# Fitting a minibinder to a glutaredoxin

A methionine near the C-terminus of a glutaredoxin from an Acidobacteriota bacterium offers a binder a flexible, nonpolar side chain to enclose. It belongs to a helical surface that also carries arginines and a histidine. Here an 80-residue minibinder is varied against that surface. Every structure, and every gain or loss described, is a computed estimate rather than a measurement.

Target sequence: MGDRVLVRGLTLVYNADSDKLSALVDGARKLLRLKGCTLCSITHGVLGEKPEWRSCKEELGVPVRALHRDELAQPLREAVGDQLPCVLADTDAGPRIVLGPQVLERCRGSVADFRGRLKTHAAMKSLALPT

Starting binder: QNLFDFLSRRKLQRARRFFRQMLGDSPRIDREFDRFLRRNARRFRRERRRQQQQAGLSEQDIENQMFFYAVDEFMAARAQ

Folding the sequences together gives this model.
């Protein structure tokens, strides 16, 4: 009960290939691609990464990295399965999904909502975050 | 005996234990959660039906997912 698994970092896995996210900087197509990418809509706006997302990363107290679905290798591919987009907790026991695609959709692009749901899900799954 | 048709008694008790750990021991929190479940019952029934239509989910999978969904939504609503 009191034994929690230490989270050493977070890995965001976008449900898009790496070449498709680079197009987010080019005009009206950015808006359409953001609507089709629920995790992108949390972390990115028209001008690139959201300032509130940068602040959130600093407050989380662990390293945060991003991968695209075409960059997944073992053991990450096994941990992710069909659950894209997702947030993985990096632990000594290997990666674990802390937020799946349905929860990310419910964030509705809000960084504040994402942070609250991350804390709740980590706690429900016995994952120890610094904050 | 389920107080709600979308969330088993065991999962309701698990949620109450979680709230005691996270928010402190308070009968007020239990009442707030029950009220939240009642006010949002249509949404929770719809979500349970959606999950029942997914291939490969066991009864236990659905019970676990409904627990996570209900607690997550309650905590999100409290944060607003």
């Amino acid at each position: 009960m009191g034994d929690r698994v230490l989270v050493r970092g977070l890995t965001l896995v976008y449900n898009a290939d790496s070449d498709k996210l680079s197009a987010l900087v080019d005009g009206a197509r950015k808006l359409l691609r953001l609507k089709g990418c629920t995790l992108c809509s949390i972390t990115h706006g028209v001008l690139g990464e959201k300032p509130e997302w940068r602040s959130c990363k600093e407050e989380l107290g662990v390293p945060v990295r991003a991968l695209h679905r075409d960059e997944l290798a073992q053991p990450l591919r096994e941990a992710v399965g069909d659950q894209l987009p997702c947030v993985l907790a990096d632990t000594d026991a290997g990666p674990r999904i802390v937020l799946g695609p349905q929860v990310l959709e419910r964030c509705r692009g809000s960084v504040a909502d994402f942070r609250g749901r991350l804390k709740t899900h980590a706690a429900m799954k016995s994952l120890a975050l610094p904050t | 005996q389920n107080l709600f048709d979308f969330l088993s008694r065991r999962k309701l008790q698990r949620a109450r234990r979680f709230f005691r750990q996270m928010l402190g021991d308070s009968p007020r929190i239990d009442r707030e959660f029950d009220r939240f479940l009642r006010r949002n019952a249509r949404r929770f029934r719809r979500e349970r039906r959606r999950q029942q239509q997914q291939a490969g989910l066991s009864e236990q999978d659905i019970e676990n997912q409904m627990f996570f969904y209900a607690v997550d939504e309650f905590m999100a609503a409290r944060a607003q």

At the start, the binder surrounds that methionine, M124, with F18 from its first helix and F67, F68 and V71 from its third. Binder F18 and M22 rest against target A123, F68 reaches target K125, and M75 lies on target T120. Binder D72 and E73 form salt bridges with target R106 and R117. D72 also hydrogen-bonds to target H121, and binder Y69 leans on R106.

Substitutions are always in the binder. Each design is built on and compared with the working design, the best so far, and its substitutions are kept only if it does better.

## 1. R14Y+F68L

The predicted effect of R14Y+F68L is negative. Binder R14, in the first helix, only grazed target M124, whereas F68 lay against both M124 and K125. The variant cannot be placed reliably on the target. Leucine may cover those long side chains less well than a flat ring does, but the tyrosine could share the blame.

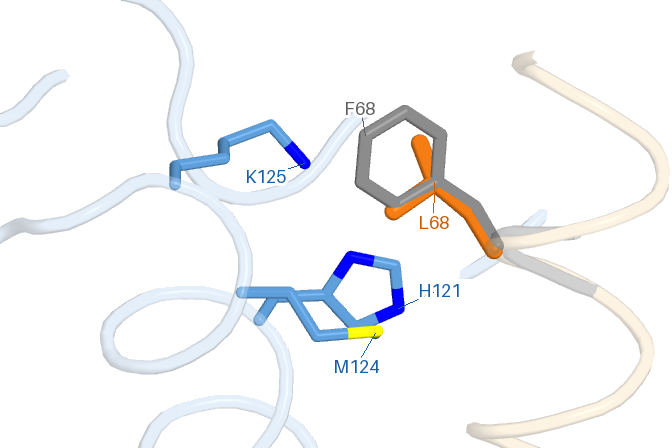
F68L beside target H121, M124 and K125, with the old side chain in gray, the new one in orange and target residues in blue. In every panel, a dashed line is a polar contact in that particular model; the discussion ignores those that don't recur across predictions.

## 2. R50Q+V71A

R50Q+V71A is expected to hurt. Binder R50, in the second helix, had only a marginal contact with target Q102, while V71 formed part of the wall around target M124. No dependable binding arrangement emerges. Alanine may leave a gap beside the methionine, although its effect cannot be separated from that of R50Q.

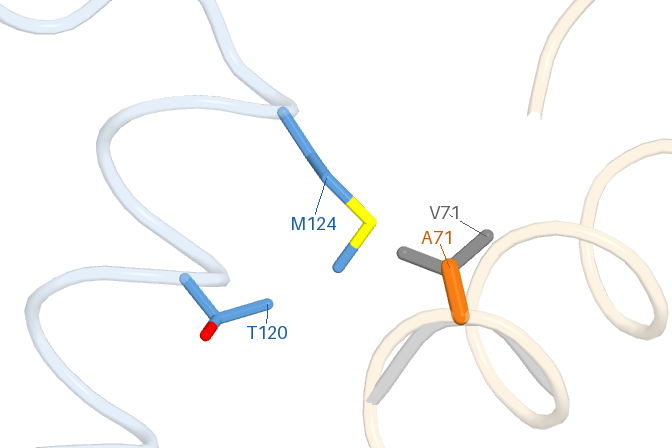
V71A with target T120 and M124.

## 3. M22R

M22R gives a better predicted binder and enters the working design. The arginine rests against target A123 just as the methionine did, which its long hydrocarbon stem allows. A polar tip may suit this edge of the site, but the unchanged contact does not explain the gain.

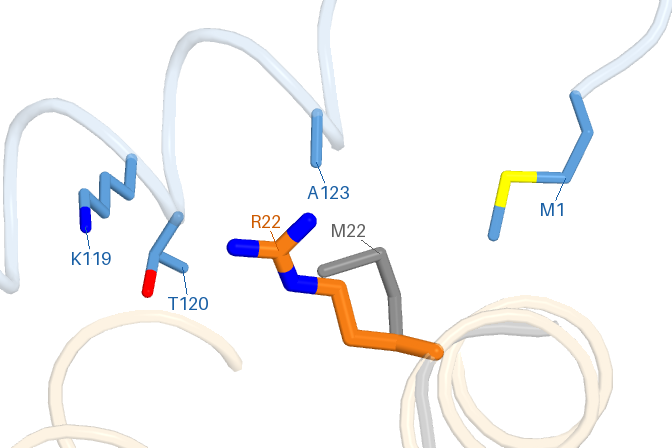
M22R with target M1, K119, T120 and A123.

## 4. R50Q+E73Q

With R50Q+E73Q, predicted binding is sharply reduced. Binder E73 formed salt bridges with target R106 and R117, and glutamine keeps its shape while removing its charge. The binder shifts to another pose, in which Q73 hydrogen-bonds to the backbone of target R108 and Q50 lies on target A112, instead of near Q102. The lost charge is a plausible cause, though R50Q has now appeared in two poorer designs.

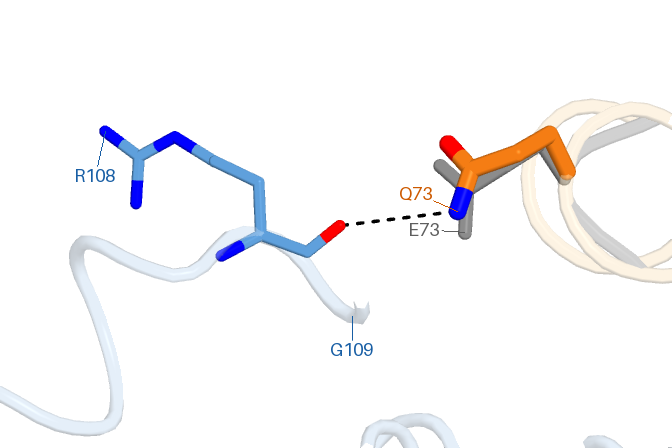
E73Q with target R108 and G109, the old binder laid onto the new pose.

## 5. D72H

D72H is computed to be strongly unfavorable. Binder D72 paired with target R106 and R117, nestled against R117 and H121, and hydrogen-bonded to H121. With histidine there, the model finds no convincing placement. A bulkier, mostly neutral ring is presumably a poor replacement for a compact carboxylate among these basic groups. Because the substitution stands alone, the loss can be assigned to this position.

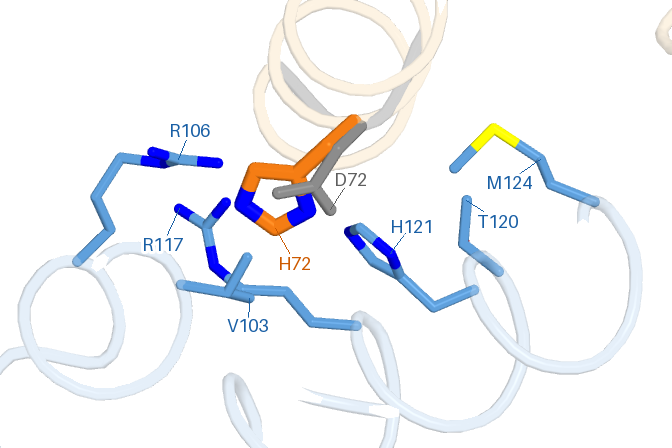
D72H with target V103, R106, R117, T120, H121 and M124, the variant laid onto the earlier design's pose.

## 6. Y69H+E73Y

Y69H+E73Y makes a poorer predicted binder. Both original residues engaged target R106, Y69 by lying against it and E73 through a salt bridge, with another to R117. In the altered pose that results, H69 hydrogen-bonds to target E52 and Y73 has no lasting partner. Disturbing the ring and the acid together probably loosens the hold on R106.

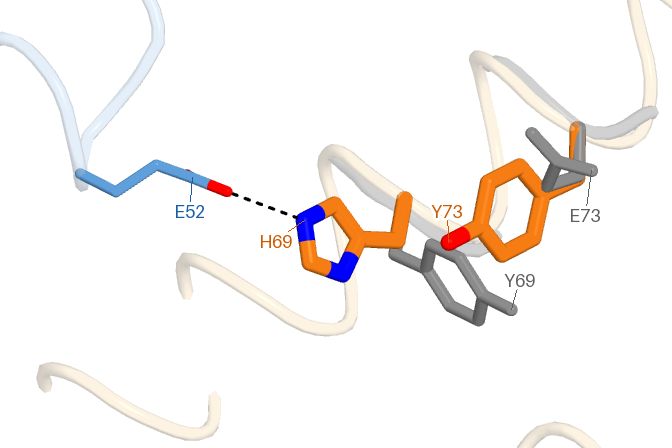
Y69H+E73Y with target E52, the old binder laid onto the new pose.

## 7. Y69Q+M75L

The predicted effect of Y69Q+M75L is strongly negative. Binder Y69 gives up target R106, and the glutamine finds no regular contact. The binder relocates, so that L75 meets target V46 where M75 had met T120. Glutamine lacks a broad face to lay against an arginine, and branched leucine is less adaptable than methionine. Either difference could matter.

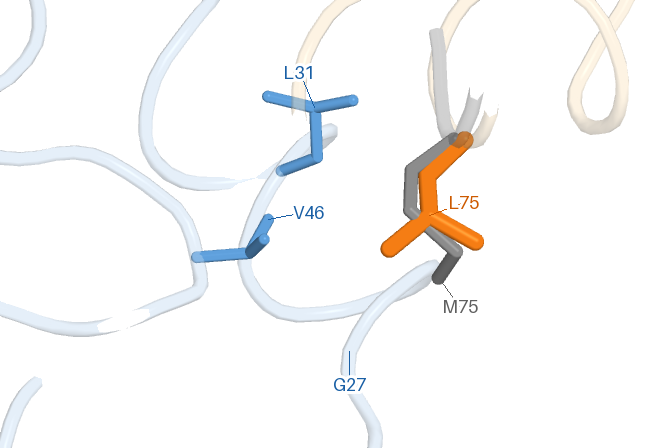
M75L with target G27, L31 and V46, the old binder laid onto the new pose.

## 8. F18A+Q21I

F18A+Q21I is expected to hurt considerably. Binder F18 spanned target A123 and M124, while Q21, also in the first helix, merely brushed target M1. The variant has no well-defined position on the target. Removing a whole ring from the nonpolar cluster seems the likelier cause, but the pair does not prove it.

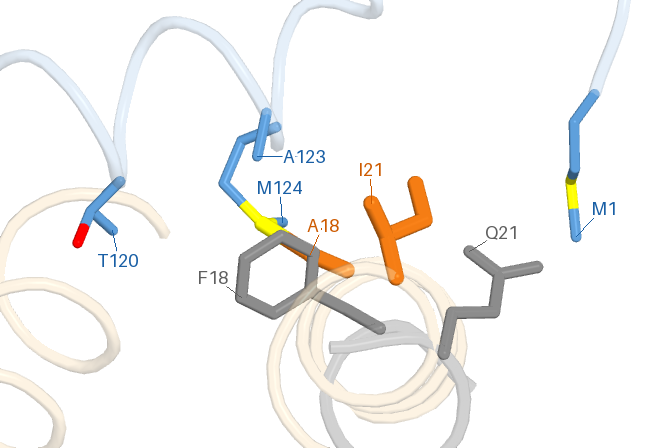
F18A+Q21I with target M1, T120, A123 and M124.

## 9. Q21E+R22Q

Q21E+R22Q improves predicted binding, and both substitutions join the working design. Binder E21 loses the faint contact that Q21 had with target M1, and Q22 only skims target A123, where R22 sat against it. The contacts therefore do not account for the gain. The pair does lower the binder's positive charge, which might help near a basic site, but charge cannot be the whole story at position 22, where arginine outperformed methionine.

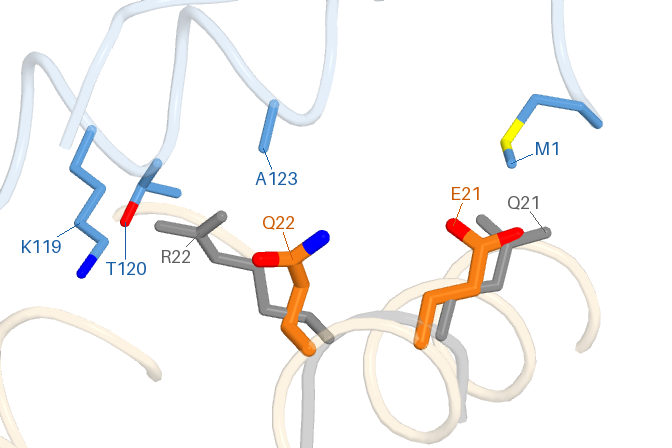
Q21E+R22Q with target M1, K119, T120 and A123.

## 10. N64Q+F68Y

N64Q+F68Y is computed to be favorable and is carried forward. Neither asparagine nor glutamine at binder position 64 holds a persistent contact with the target. Y68 lies against target M124 and K125, as F68 did. Tyrosine keeps the ring and adds a hydroxyl that may suit the lysine's polar surroundings, while glutamine generally favors a helix more than asparagine does. No new contact shows which matters.

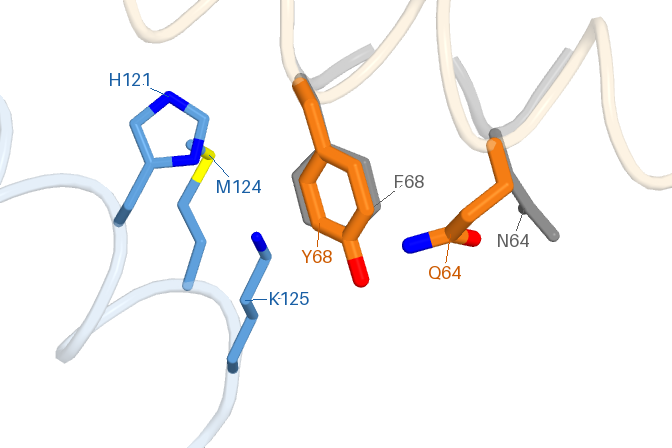
N64Q+F68Y with target H121, M124 and K125.

## 11. Y68F+A76E

Y68F+A76E gives a much poorer predicted binder. Binder Y68 covered target M124 and K125, and A76 sat at the fringe of target R117. The binder now docks elsewhere, with F68 against target L47, K50 and P51, and E76 in a salt bridge with target K35. Phenylalanine was compatible with the original site in earlier designs, so suspicion falls on A76E, though it is not tested alone.

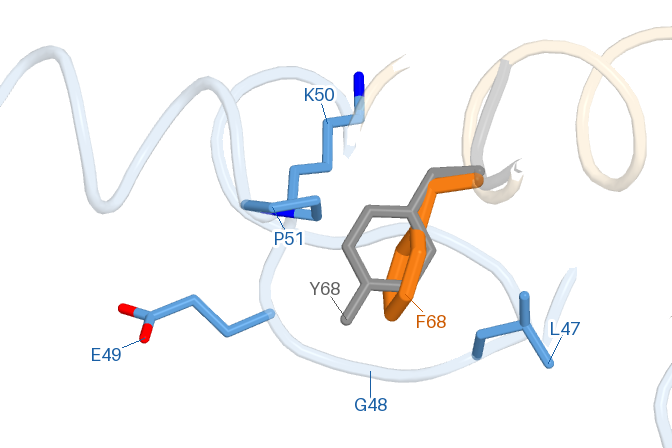
Y68F with target L47, G48, E49, K50 and P51, the old binder laid onto the new pose.

## 12. Y69F+E73F

Predicted binding falls steeply with Y69F+E73F. Binder F69 still leans on target R106, but F73 has no stable contact in place of the salt bridges to R106 and R117. Binder D72 also stops lying closely against R117, and a new contact between binder F18 and target T120 does not compensate. Since the ring at 69 keeps its partner, the missing acid at 73 is the more likely cause.

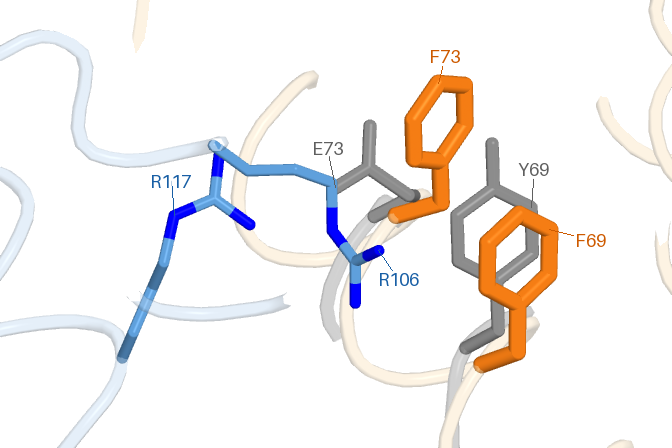
Y69F+E73F with target R106 and R117.

## 13. Y69S+A76E

Y69S+A76E is expected to do substantial harm, and no trustworthy complex is obtained. Serine is too short to reproduce the contact of binder Y69 with target R106. A glutamate at 76 might seem a natural partner for nearby target R117, yet both designs containing it fare badly. It may crowd the neighboring acids, though each time another substitution clouds the reading.

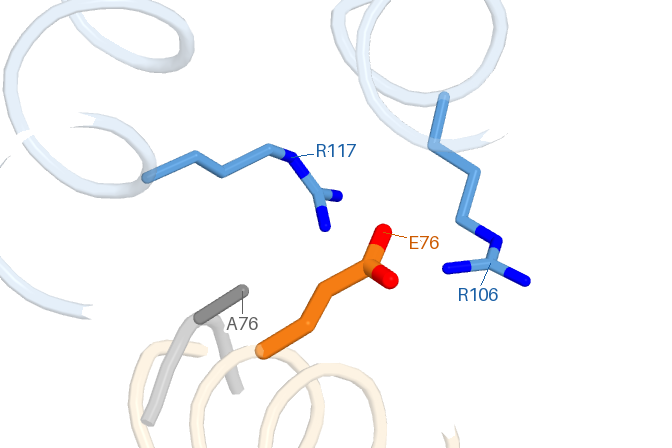
A76E with target R106 and R117.

## 14. E47L

For E47L, the predicted effect is strongly negative. This position in the binder's second helix makes no sustained contact with the target before or after, and the only gain is that binder F18 reaches target T120. The contacts leave the loss unexplained. The glutamate may help stabilize its own arginine-rich helix, which leucine could not do through charge.

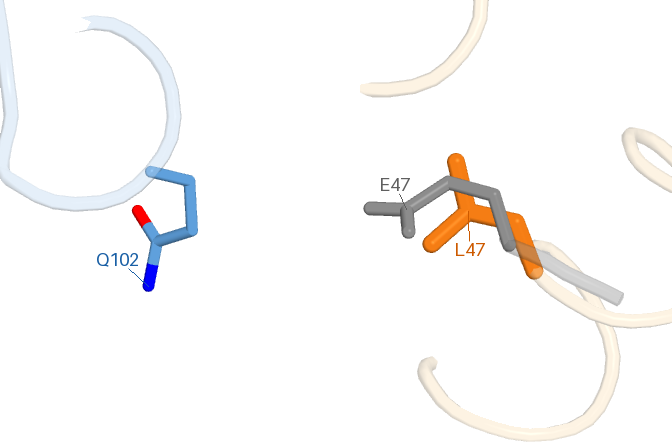
E47L with target Q102.

## 15. R14V+E73D

R14V+E73D is computed to be highly unfavorable. Binder V14 loses the slight touch that R14 had on target M124. D73 keeps the salt bridge to target R106 but loses the one to R117. Aspartate is one methylene shorter than glutamate, which suggests that reach matters here as well as charge. Valine, a weak helix former, may add to the loss.

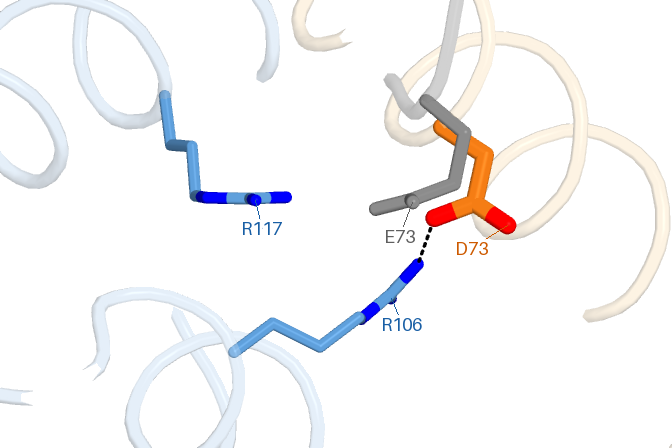
E73D with target R106 and R117.

## 16. F67L

F67L greatly reduces predicted binding. Binder F67 pressed against target M124, and the leucine makes no consistent contact. Both residues are hydrophobic, so this isolated substitution points to size and shape. An aromatic ring extends farther and offers a face that pairs well with methionine's sulfur.

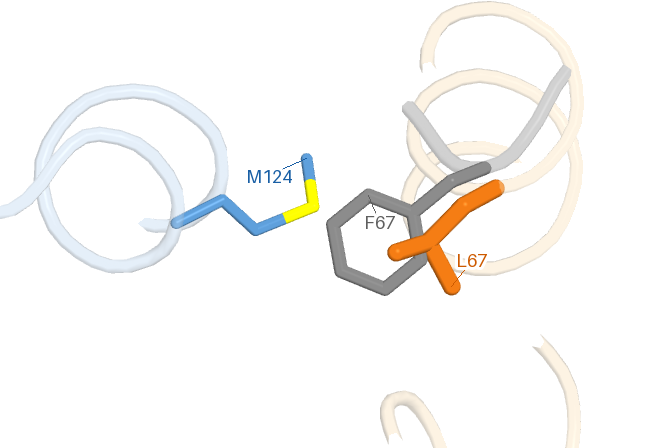
F67L with target M124.

## 17. E73K

E73K yields a far poorer predicted binder. The lysine lies against target R106, putting like charges close together where the glutamate formed salt bridges with R106 and R117. As with Y69F+E73F, binder D72 loses its close fit against R117 while F18 picks up target T120. Repulsion probably compounds the loss of the salt bridges.

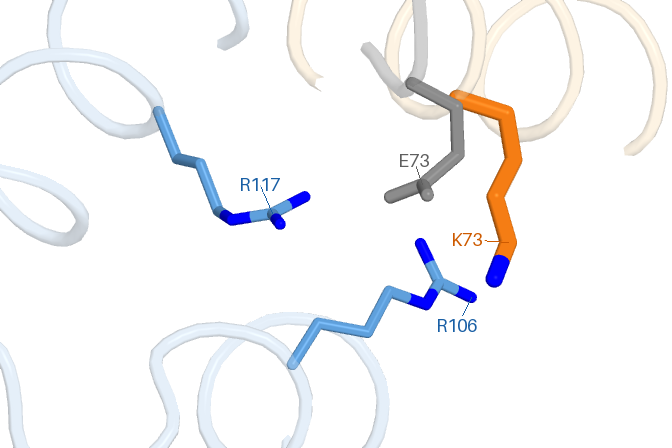
E73K with target R106 and R117.

## The resulting binder

The best design overall is design 10, which differs from the start by Q21E+M22Q+N64Q+F68Y. It is a far better predicted binder than the starting sequence, and its interface is modelled with confidence.

Final binder: QNLFDFLSRRKLQRARRFFREQLGDSPRIDREFDRFLRRNARRFRRERRRQQQQAGLSEQDIEQQMFYYAVDEFMAARAQ

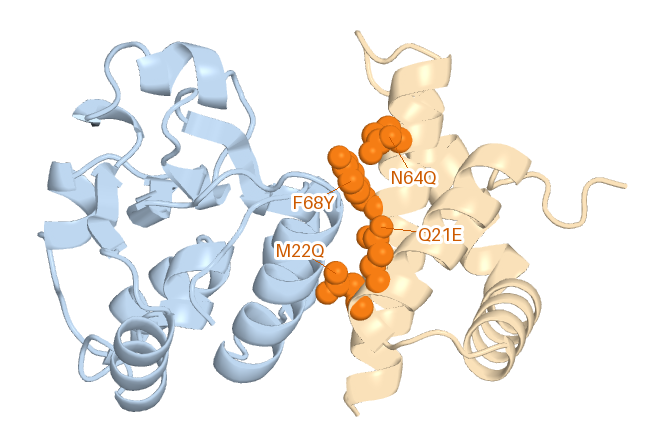
The whole final complex, with the target in pale blue, the binder in pale orange and side chains that differ from the start as orange spheres.

## What this target wants

The predictions favor a nonpolar enclosure for target M124, built from binder F18, F67, Y68 and V71, with F18 also covering target A123 and M75 resting on target T120. The case for a ring is clearest at 67. Designs that shrink 18, 68 or 71 also lose ground, though always with a second substitution.

They also favor two acids facing target R106 and R117: a compact aspartate at binder position 72, beside target H121, and a glutamate at 73, long enough to reach both arginines. Tyrosine at 69 supplies a ring against R106.

The modelled gains come from polar residues at the margins, at 21, 22 and 64, and from keeping a ring at 68 as tyrosine. The predictions argue against neutralizing either acid, shortening or reversing the charge of E73, trimming the rings and, less certainly, adding an acid at 76. They also favor keeping E47, even though it has no steady partner on the target.